# Single replacements in a minibinder against a Sphingomonas DUF600 protein

The target was a DUF600 family protein from Sphingomonas.

Target sequence: MMDFTEAQAQVVRTVAASADVGPWRRLLANVEILEHADDFQVDYICLAVVAGGDDLETRQFQLSDDAQKAVTAFYRQRRDDADETIGGFELAIDPDGRFRFDIDHGEPKRINGVWDEAREGRLDNYLEHYKAELAAHR

Starting binder: MSEEDVNIIARYYRKDGFITYENRTIAPGNATPEKIEEYIERALEIASKYIEFGVTKVEIEVR

Predicted structure:
């Protein structure tokens, strides 16, 4: 049985390995998870902030099979060891290896056909939010 | 014959090119044609809801 720290590290490692985007300044994985009787449904939007010419840009990337398995293993670890039901999470990874999980304990939205305009708008405009984050940390 | 998971991957495209991915992973023993059809039908049902939010194309891959 994988412990919490190991489950998190495996998600981070495999998400970062999935990003075939060249050198990047930030990876963001917005993931929703729904457990069914026989399987898991994983829905995701993954973005990389990269240098593009004179400015930054975002590129999407797809999670590998290993990353998706790490996601479901992370879900099972929380369910089994902490008695938590997770609807999803947002993971931010920086090049120096720092990462942040923001775990959502509510029901998944996108999977259930619910469009959260504020969340989806943030993802659509992620570069502006990233730049604002950088400015706030100066 | 290898016993590998079956993945049903839905890609949802918007007018501006932004896409969302969804994956269902089915253990080999559960990957009947009926189950695969069920998952495809559910992906299409979700896509019809997403039309209101700008989705214009859905690709479904079984692998």
């Amino acid at each position: 049985m994988m412990d919490f720290t190991e489950a998190q590290a495996q998600v981070v490692r495999t998400v970062a390995a999935s990003a075939d985007v060249g050198p990047w300044r930030r990876l963001l994985a917005n993931v929703e998870i729904l457990e069914h009787a026989d399987d898991f449904q994983v829905d995701y939007i993954c973005l990389a902030v990269v240098a593009g010419g004179d400015d930054l840009e975002t590129r999407q990337f797809q999670l590998s099979d290993d990353a998706q398995k790490a996601v479901t293993a992370f879900y099972r670890q929380r369910r089994d060891d902490a008695d938590e039901t997770i609807g999803g999470f947002e993971l931010a990874i920086d090049p120096d290896g720092r990462f942040r999980f923001d775990i959502d304990h509510g029901e998944p939205k996108r999977i259930n056909g619910v469009w959260d305009e504020a969340r989806e708008g943030r993802l659509d405009n992620y570069l502006e939010h990233y730049k604002a984050e950088l400015a706030a940390h100066r | 014959m290898s016993e590998e998971d079956v993945n049903i991957i839905a890609r949802y495209y918007r007018k501006d090119g932004f896409i969302t991915y969804e994956n269902r992973t089915i253990a080999p023993g559960n990957a009947t044609p009926e189950k695969i059809e069920e998952y495809i039908e559910r992906a299409l049902e979700i896509a019809s809801k997403y039309i209101e939010f700008g989705v214009t194309k859905v690709e479904i891959e079984v692998r």

All structures and effects on binding were computational predictions, not measurements.

## Round 1: R24Q

Binder R24, on strand 2, hydrogen-bonded to target H36 and Q41 and formed a salt bridge with D39. The R24Q variant and the starting design were predicted to bind about equally, so the start remained the incumbent. Q24 only rested against target Q41, suggesting that the arginine's polar contacts added little in this pose.

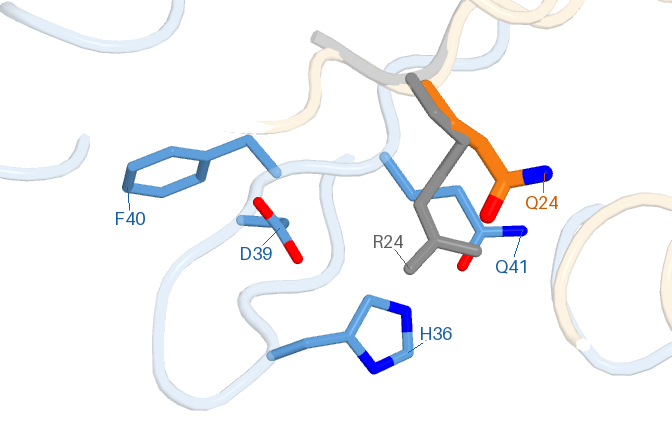
R24Q, with the old side chain gray, the new one orange, and target H36, D39, F40 and Q41 blue. Dashes in these pictures mark polar contacts in a single prediction; the discussion ignores those that don't recur across predictions.

## Round 2: Y50R

Binder Y50, on helix 1, lay against target W115. With Y50R, predicted binding was greatly enhanced, and the variant became the incumbent. R50 formed a salt bridge with target D43 and a hydrogen bond to the backbone of target R110. A long cationic side chain probably suited this spot because it could pair with the aspartate's charge, as tyrosine could not.

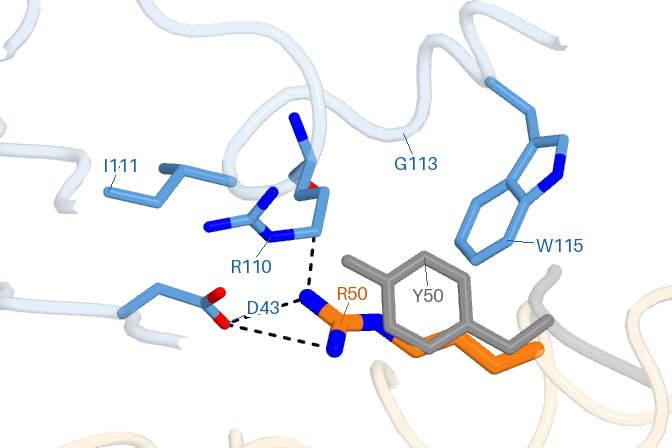
Y50R among target D43, R110, I111, G113 and W115.

## Round 3: A27P

Binder A27, on strand 2, had no persistent contact with the target. Modelled binding after A27P was far worse than the incumbent's, and the replacement was dropped. P27 only grazed target D38 and D39. Proline lacks an amide hydrogen and may have strained the strand, though the contacts did not explain the loss.

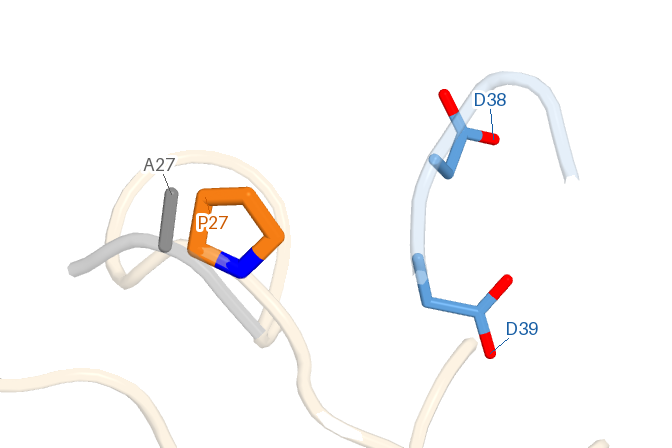
A27P near target D38 and D39.

## Round 4: I19Q

Binder I19, in the loop before strand 2, made a backbone hydrogen bond to target Q60. I19Q sharply lowered the predicted affinity and was discarded. Q19 kept that bond, so the cause was unclear; the loop may have needed a branched, nonpolar residue to hold its shape.

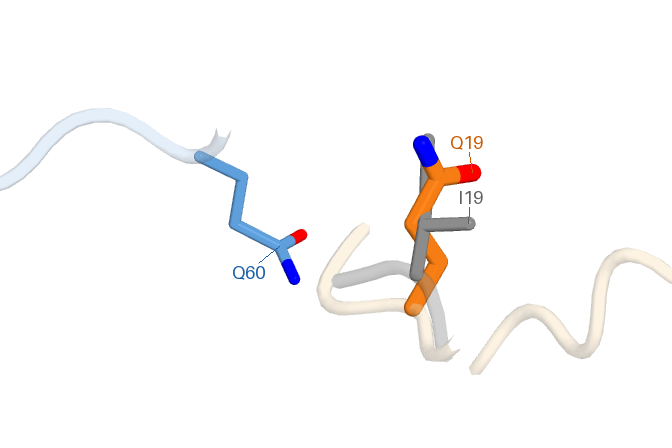
I19Q beside target Q60.

## Round 5: F18L

Binder F18, in the same loop, packed against target I45 and Q60. The F18L variant was expected to bind like the incumbent and was not kept. L18 touched target I45, L123 and D124, so the smaller hydrophobe apparently found comparable packing.

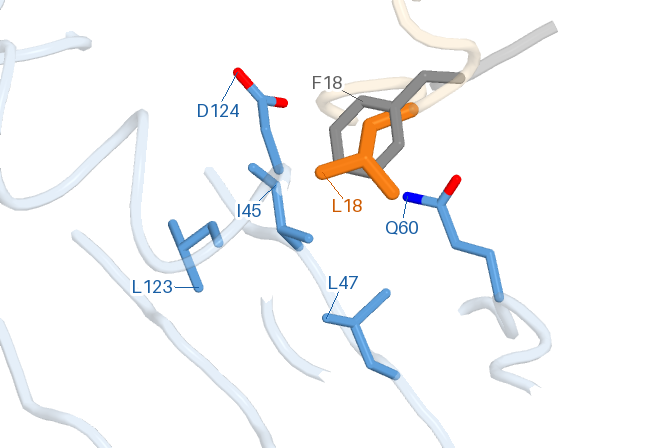
F18L with target I45, L47, Q60, L123 and D124.

## Round 6: F53Y

Binder loop residue F53 leaned on target W115. With F53Y, computed binding appeared unaffected, and the incumbent stood. Y53 met the same tryptophan, suggesting that the ring supplied the contact and the hydroxyl added little.

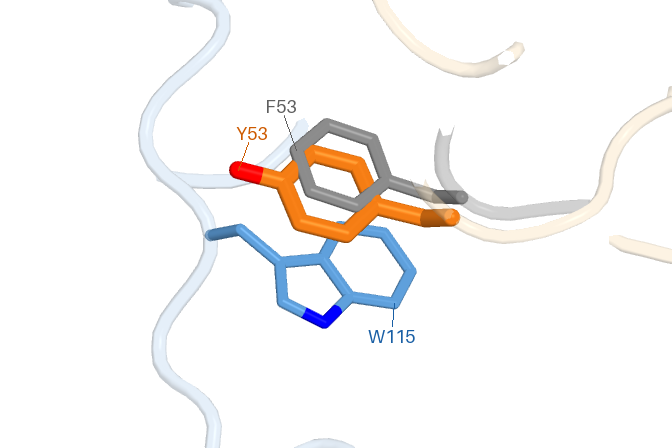
F53Y next to target W115.

## Round 7: T20I

Binder T20, on strand 2, sat against target I45. Predicted binding after T20I was better than the incumbent's, and it was carried forward with Y50R.

The pose shifted: I20 made the backbone hydrogen bond to target Q60, while binder I19 took over the packing on target I45 and joined F18 against target D124. Binder E22 now paired with the backbone of target Y44, as binder Y21 had at the start. The gain probably came from this new strand register, since I20 itself showed no side-chain contact.

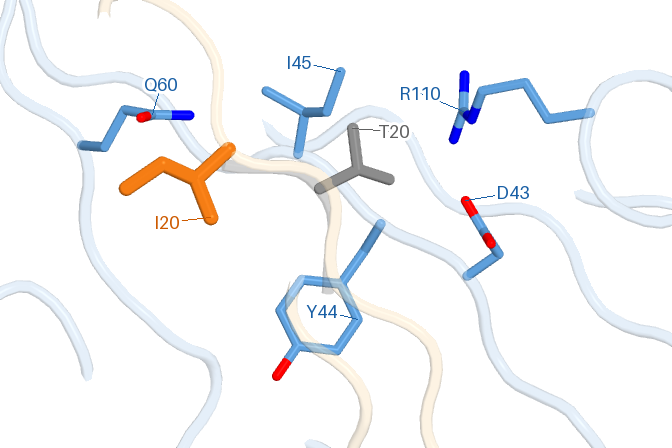
T20I with target D43, Y44, I45, Q60 and R110.

## Round 8: T25V

Binder T25, on strand 2, touched target D39. Relative to the incumbent, T25V lowered the modelled affinity and was set aside. V25 contacted target D39 and Q41. Valine resembles threonine in shape but lacks its hydroxyl, which may have suited these polar neighbours better.

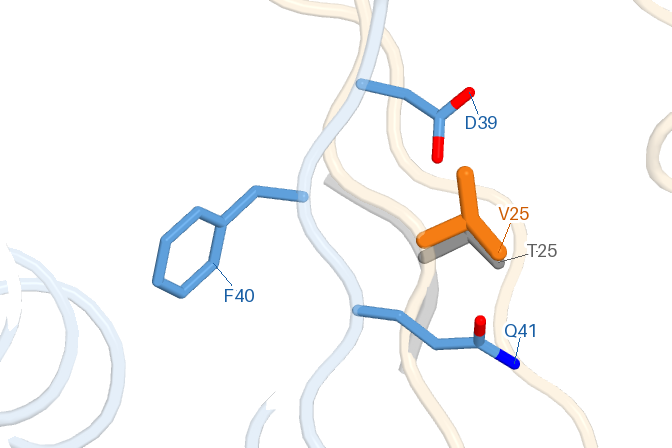
T25V beside target D39, F40 and Q41.

## Round 9: R50I

Binder R50 bridged to target D43, hydrogen-bonded to the target R110 backbone, and packed against W115 and the like-charged R110. The R50I variant was predicted to bind far more weakly than the incumbent, so arginine stayed. I50 retained only the contact with target W115, which apparently could not make up for the lost polar bonds.

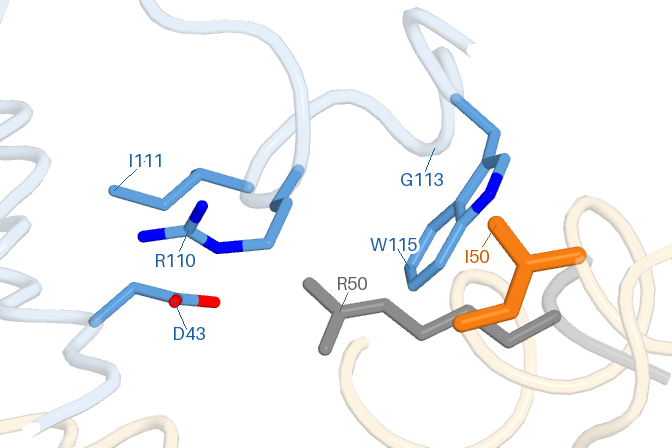
R50I among target D43, R110, I111, G113 and W115.

## Round 10: E22D

Binder E22, on strand 2, paired backbone to backbone with target Y44, and also packed against and hydrogen-bonded to Y44 and Q62. With E22D, predicted binding was essentially unchanged, and E22 was retained.

The binder shifted, returning the target Q60 bond to binder I19. D22 hydrogen-bonded to target Q41 and lay against the like-charged D43. The new polar contacts may have offset those lost.

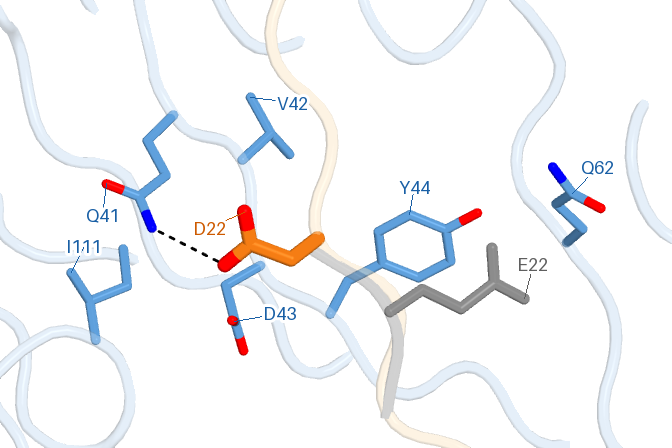
E22D with target Q41, D43, Y44 and Q62.

## Round 11: R50L

Binder R50 linked helix 1 to target D43, R110 and W115. Computed binding after R50L was much worse than the incumbent's, and the replacement was rejected. L50 lay against target G113 and W115, without the salt bridge or backbone hydrogen bond. As with tyrosine and isoleucine, packing alone seemed a poor substitute.

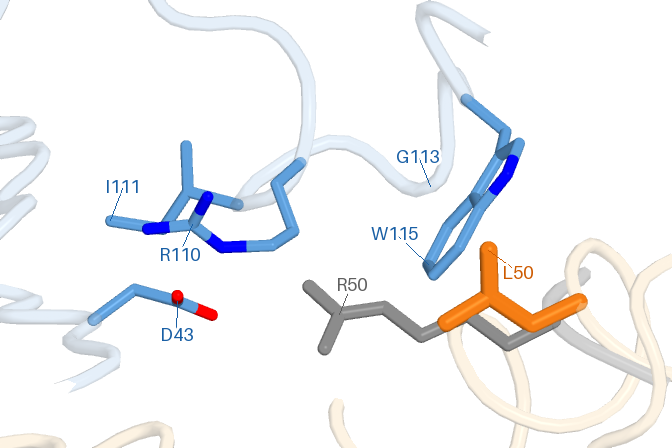
R50L near target D43, R110, I111, G113 and W115.

## Round 12: N23L

Binder N23, on strand 2, hydrogen-bonded to target Q41 and D43. N23L neither raised nor lowered the expected affinity appreciably, so the incumbent held. L23 packed against both residues and target I111, perhaps trading hydrogen bonds for nonpolar contact of similar value.

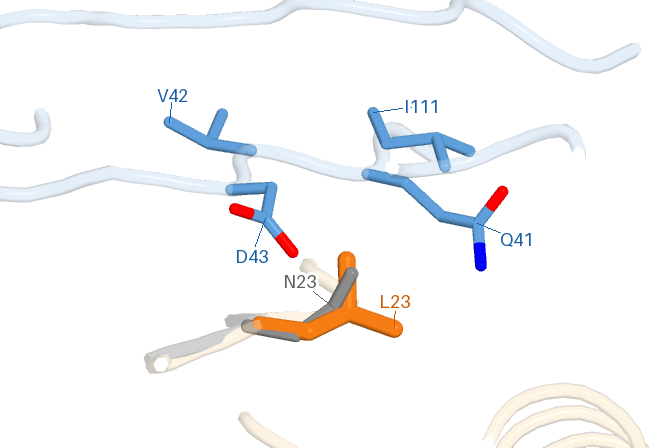
N23L with target Q41, V42, D43 and I111.

## Round 13: F18R

In the incumbent, binder F18 rested on target T58 and D124. The F18R variant was predicted to bind about as well and was not adopted. R18 merely brushed target Q60 and D124. Together with F18L, this suggested that the aromatic ring contributed little.

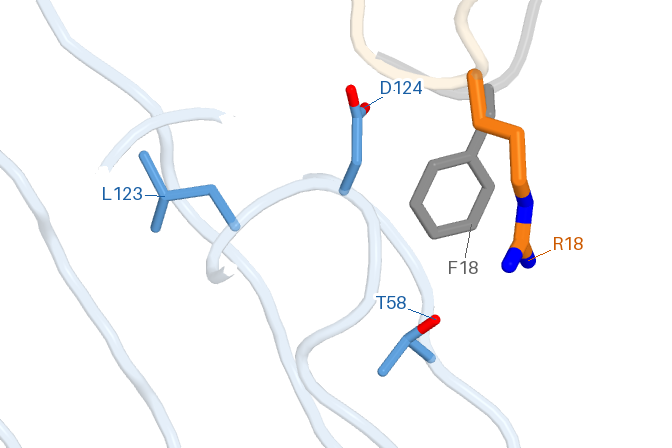
F18R near target T58, L123 and D124.

## Round 14: R42I

Binder R42, on helix 1, formed a salt bridge with target D39, hydrogen-bonded to H36, and lay against H36 and Q41. With R42I, modelled binding was diminished, and arginine was kept. I42 scarcely reached target H36 and Q41. It was probably too short and nonpolar for this patch, despite contacts gained elsewhere.

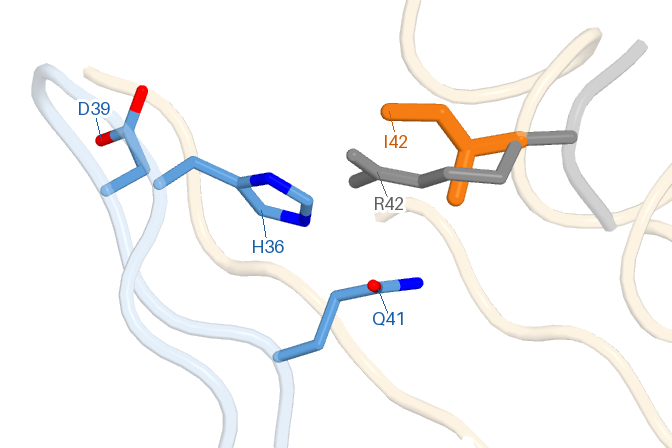
R42I facing target H36, D39 and Q41.

## Round 15: E22L

Binder E22 tied strand 2 to target Y44 and Q62. Predicted binding after E22L fell far below the incumbent's, and the variant was dropped. The pose moved, leaving L22 against target Q41 and taking binder I19 off target I45 and D124. E22D had also moved the pose without penalty, so the likelier cause was leucine's inability to form a side-chain hydrogen bond.

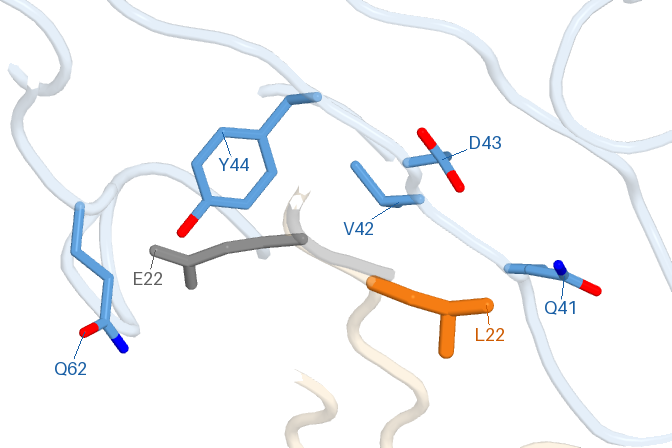
E22L with target Q41, V42, D43, Y44 and Q62.

## Round 16: I20M

Binder I20 met target Q60 through a backbone hydrogen bond. I20M left the computed affinity about level with the incumbent's, and isoleucine stayed. M20 preserved the bond, suggesting that either large nonpolar side chain could support this register.

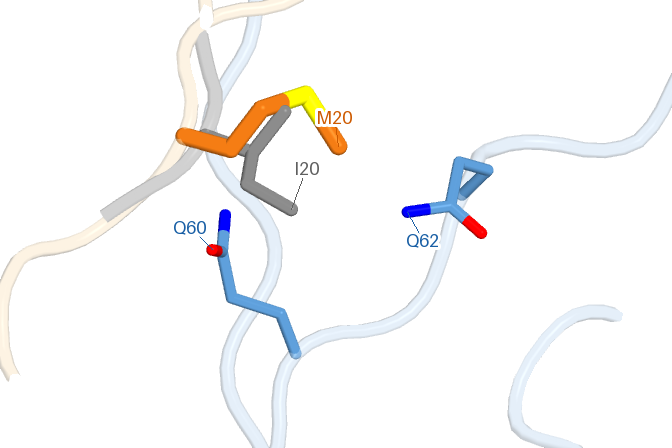
I20M beside target Q60 and Q62.

## Round 17: E22F

Binder E22 made hydrogen bonds and packing contacts with target Y44 and Q62. The E22F variant was predicted to bind much more weakly than the incumbent and was discarded. The binder shifted again, and F22 only packed against target Q41. Like leucine, it probably suffered from having no polar group to offer there.

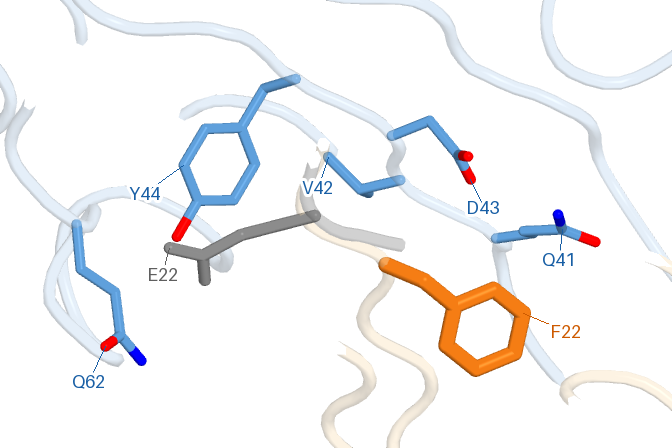
E22F among target Q41, V42, D43, Y44 and Q62.

## Final design: T20I and Y50R

The best design carried T20I and Y50R and was predicted to bind far better than the start, with a confidently modelled interface.

Final binder: MSEEDVNIIARYYRKDGFIIYENRTIAPGNATPEKIEEYIERALEIASKRIEFGVTKVEIEVR

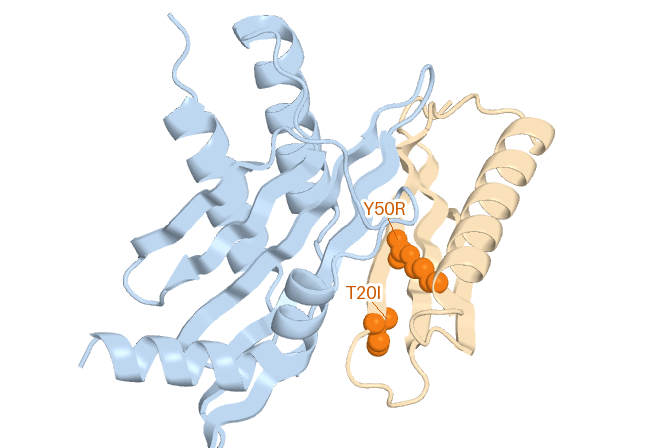
The final complex, with the target pale blue, the binder pale orange, and the T20I and Y50R side chains as orange spheres.

## What this target wants from a binder

The predictions favored a binder whose strand 2 paired with the target's strand, with binder E22, R24 and I26 bonded to the backbones of target Y44, V42 and F40. This register appeared with isoleucine at binder position 20, where methionine did about as well. Position 22 favored an acidic side chain able to hydrogen-bond, and position 25 favored threonine over valine.

On helix 1, the predictions favored arginines reaching target aspartates: R50 to D43 above all, and R42 to D39. Binder positions 18, 23 and 53 tolerated the replacements tried, as did 24 in the starting pose.

The changes to avoid, by these predictions, were hydrophobic side chains at binder positions 22, 42 and 50, along with glutamine at 19 and proline at 27, both tested only before the register changed.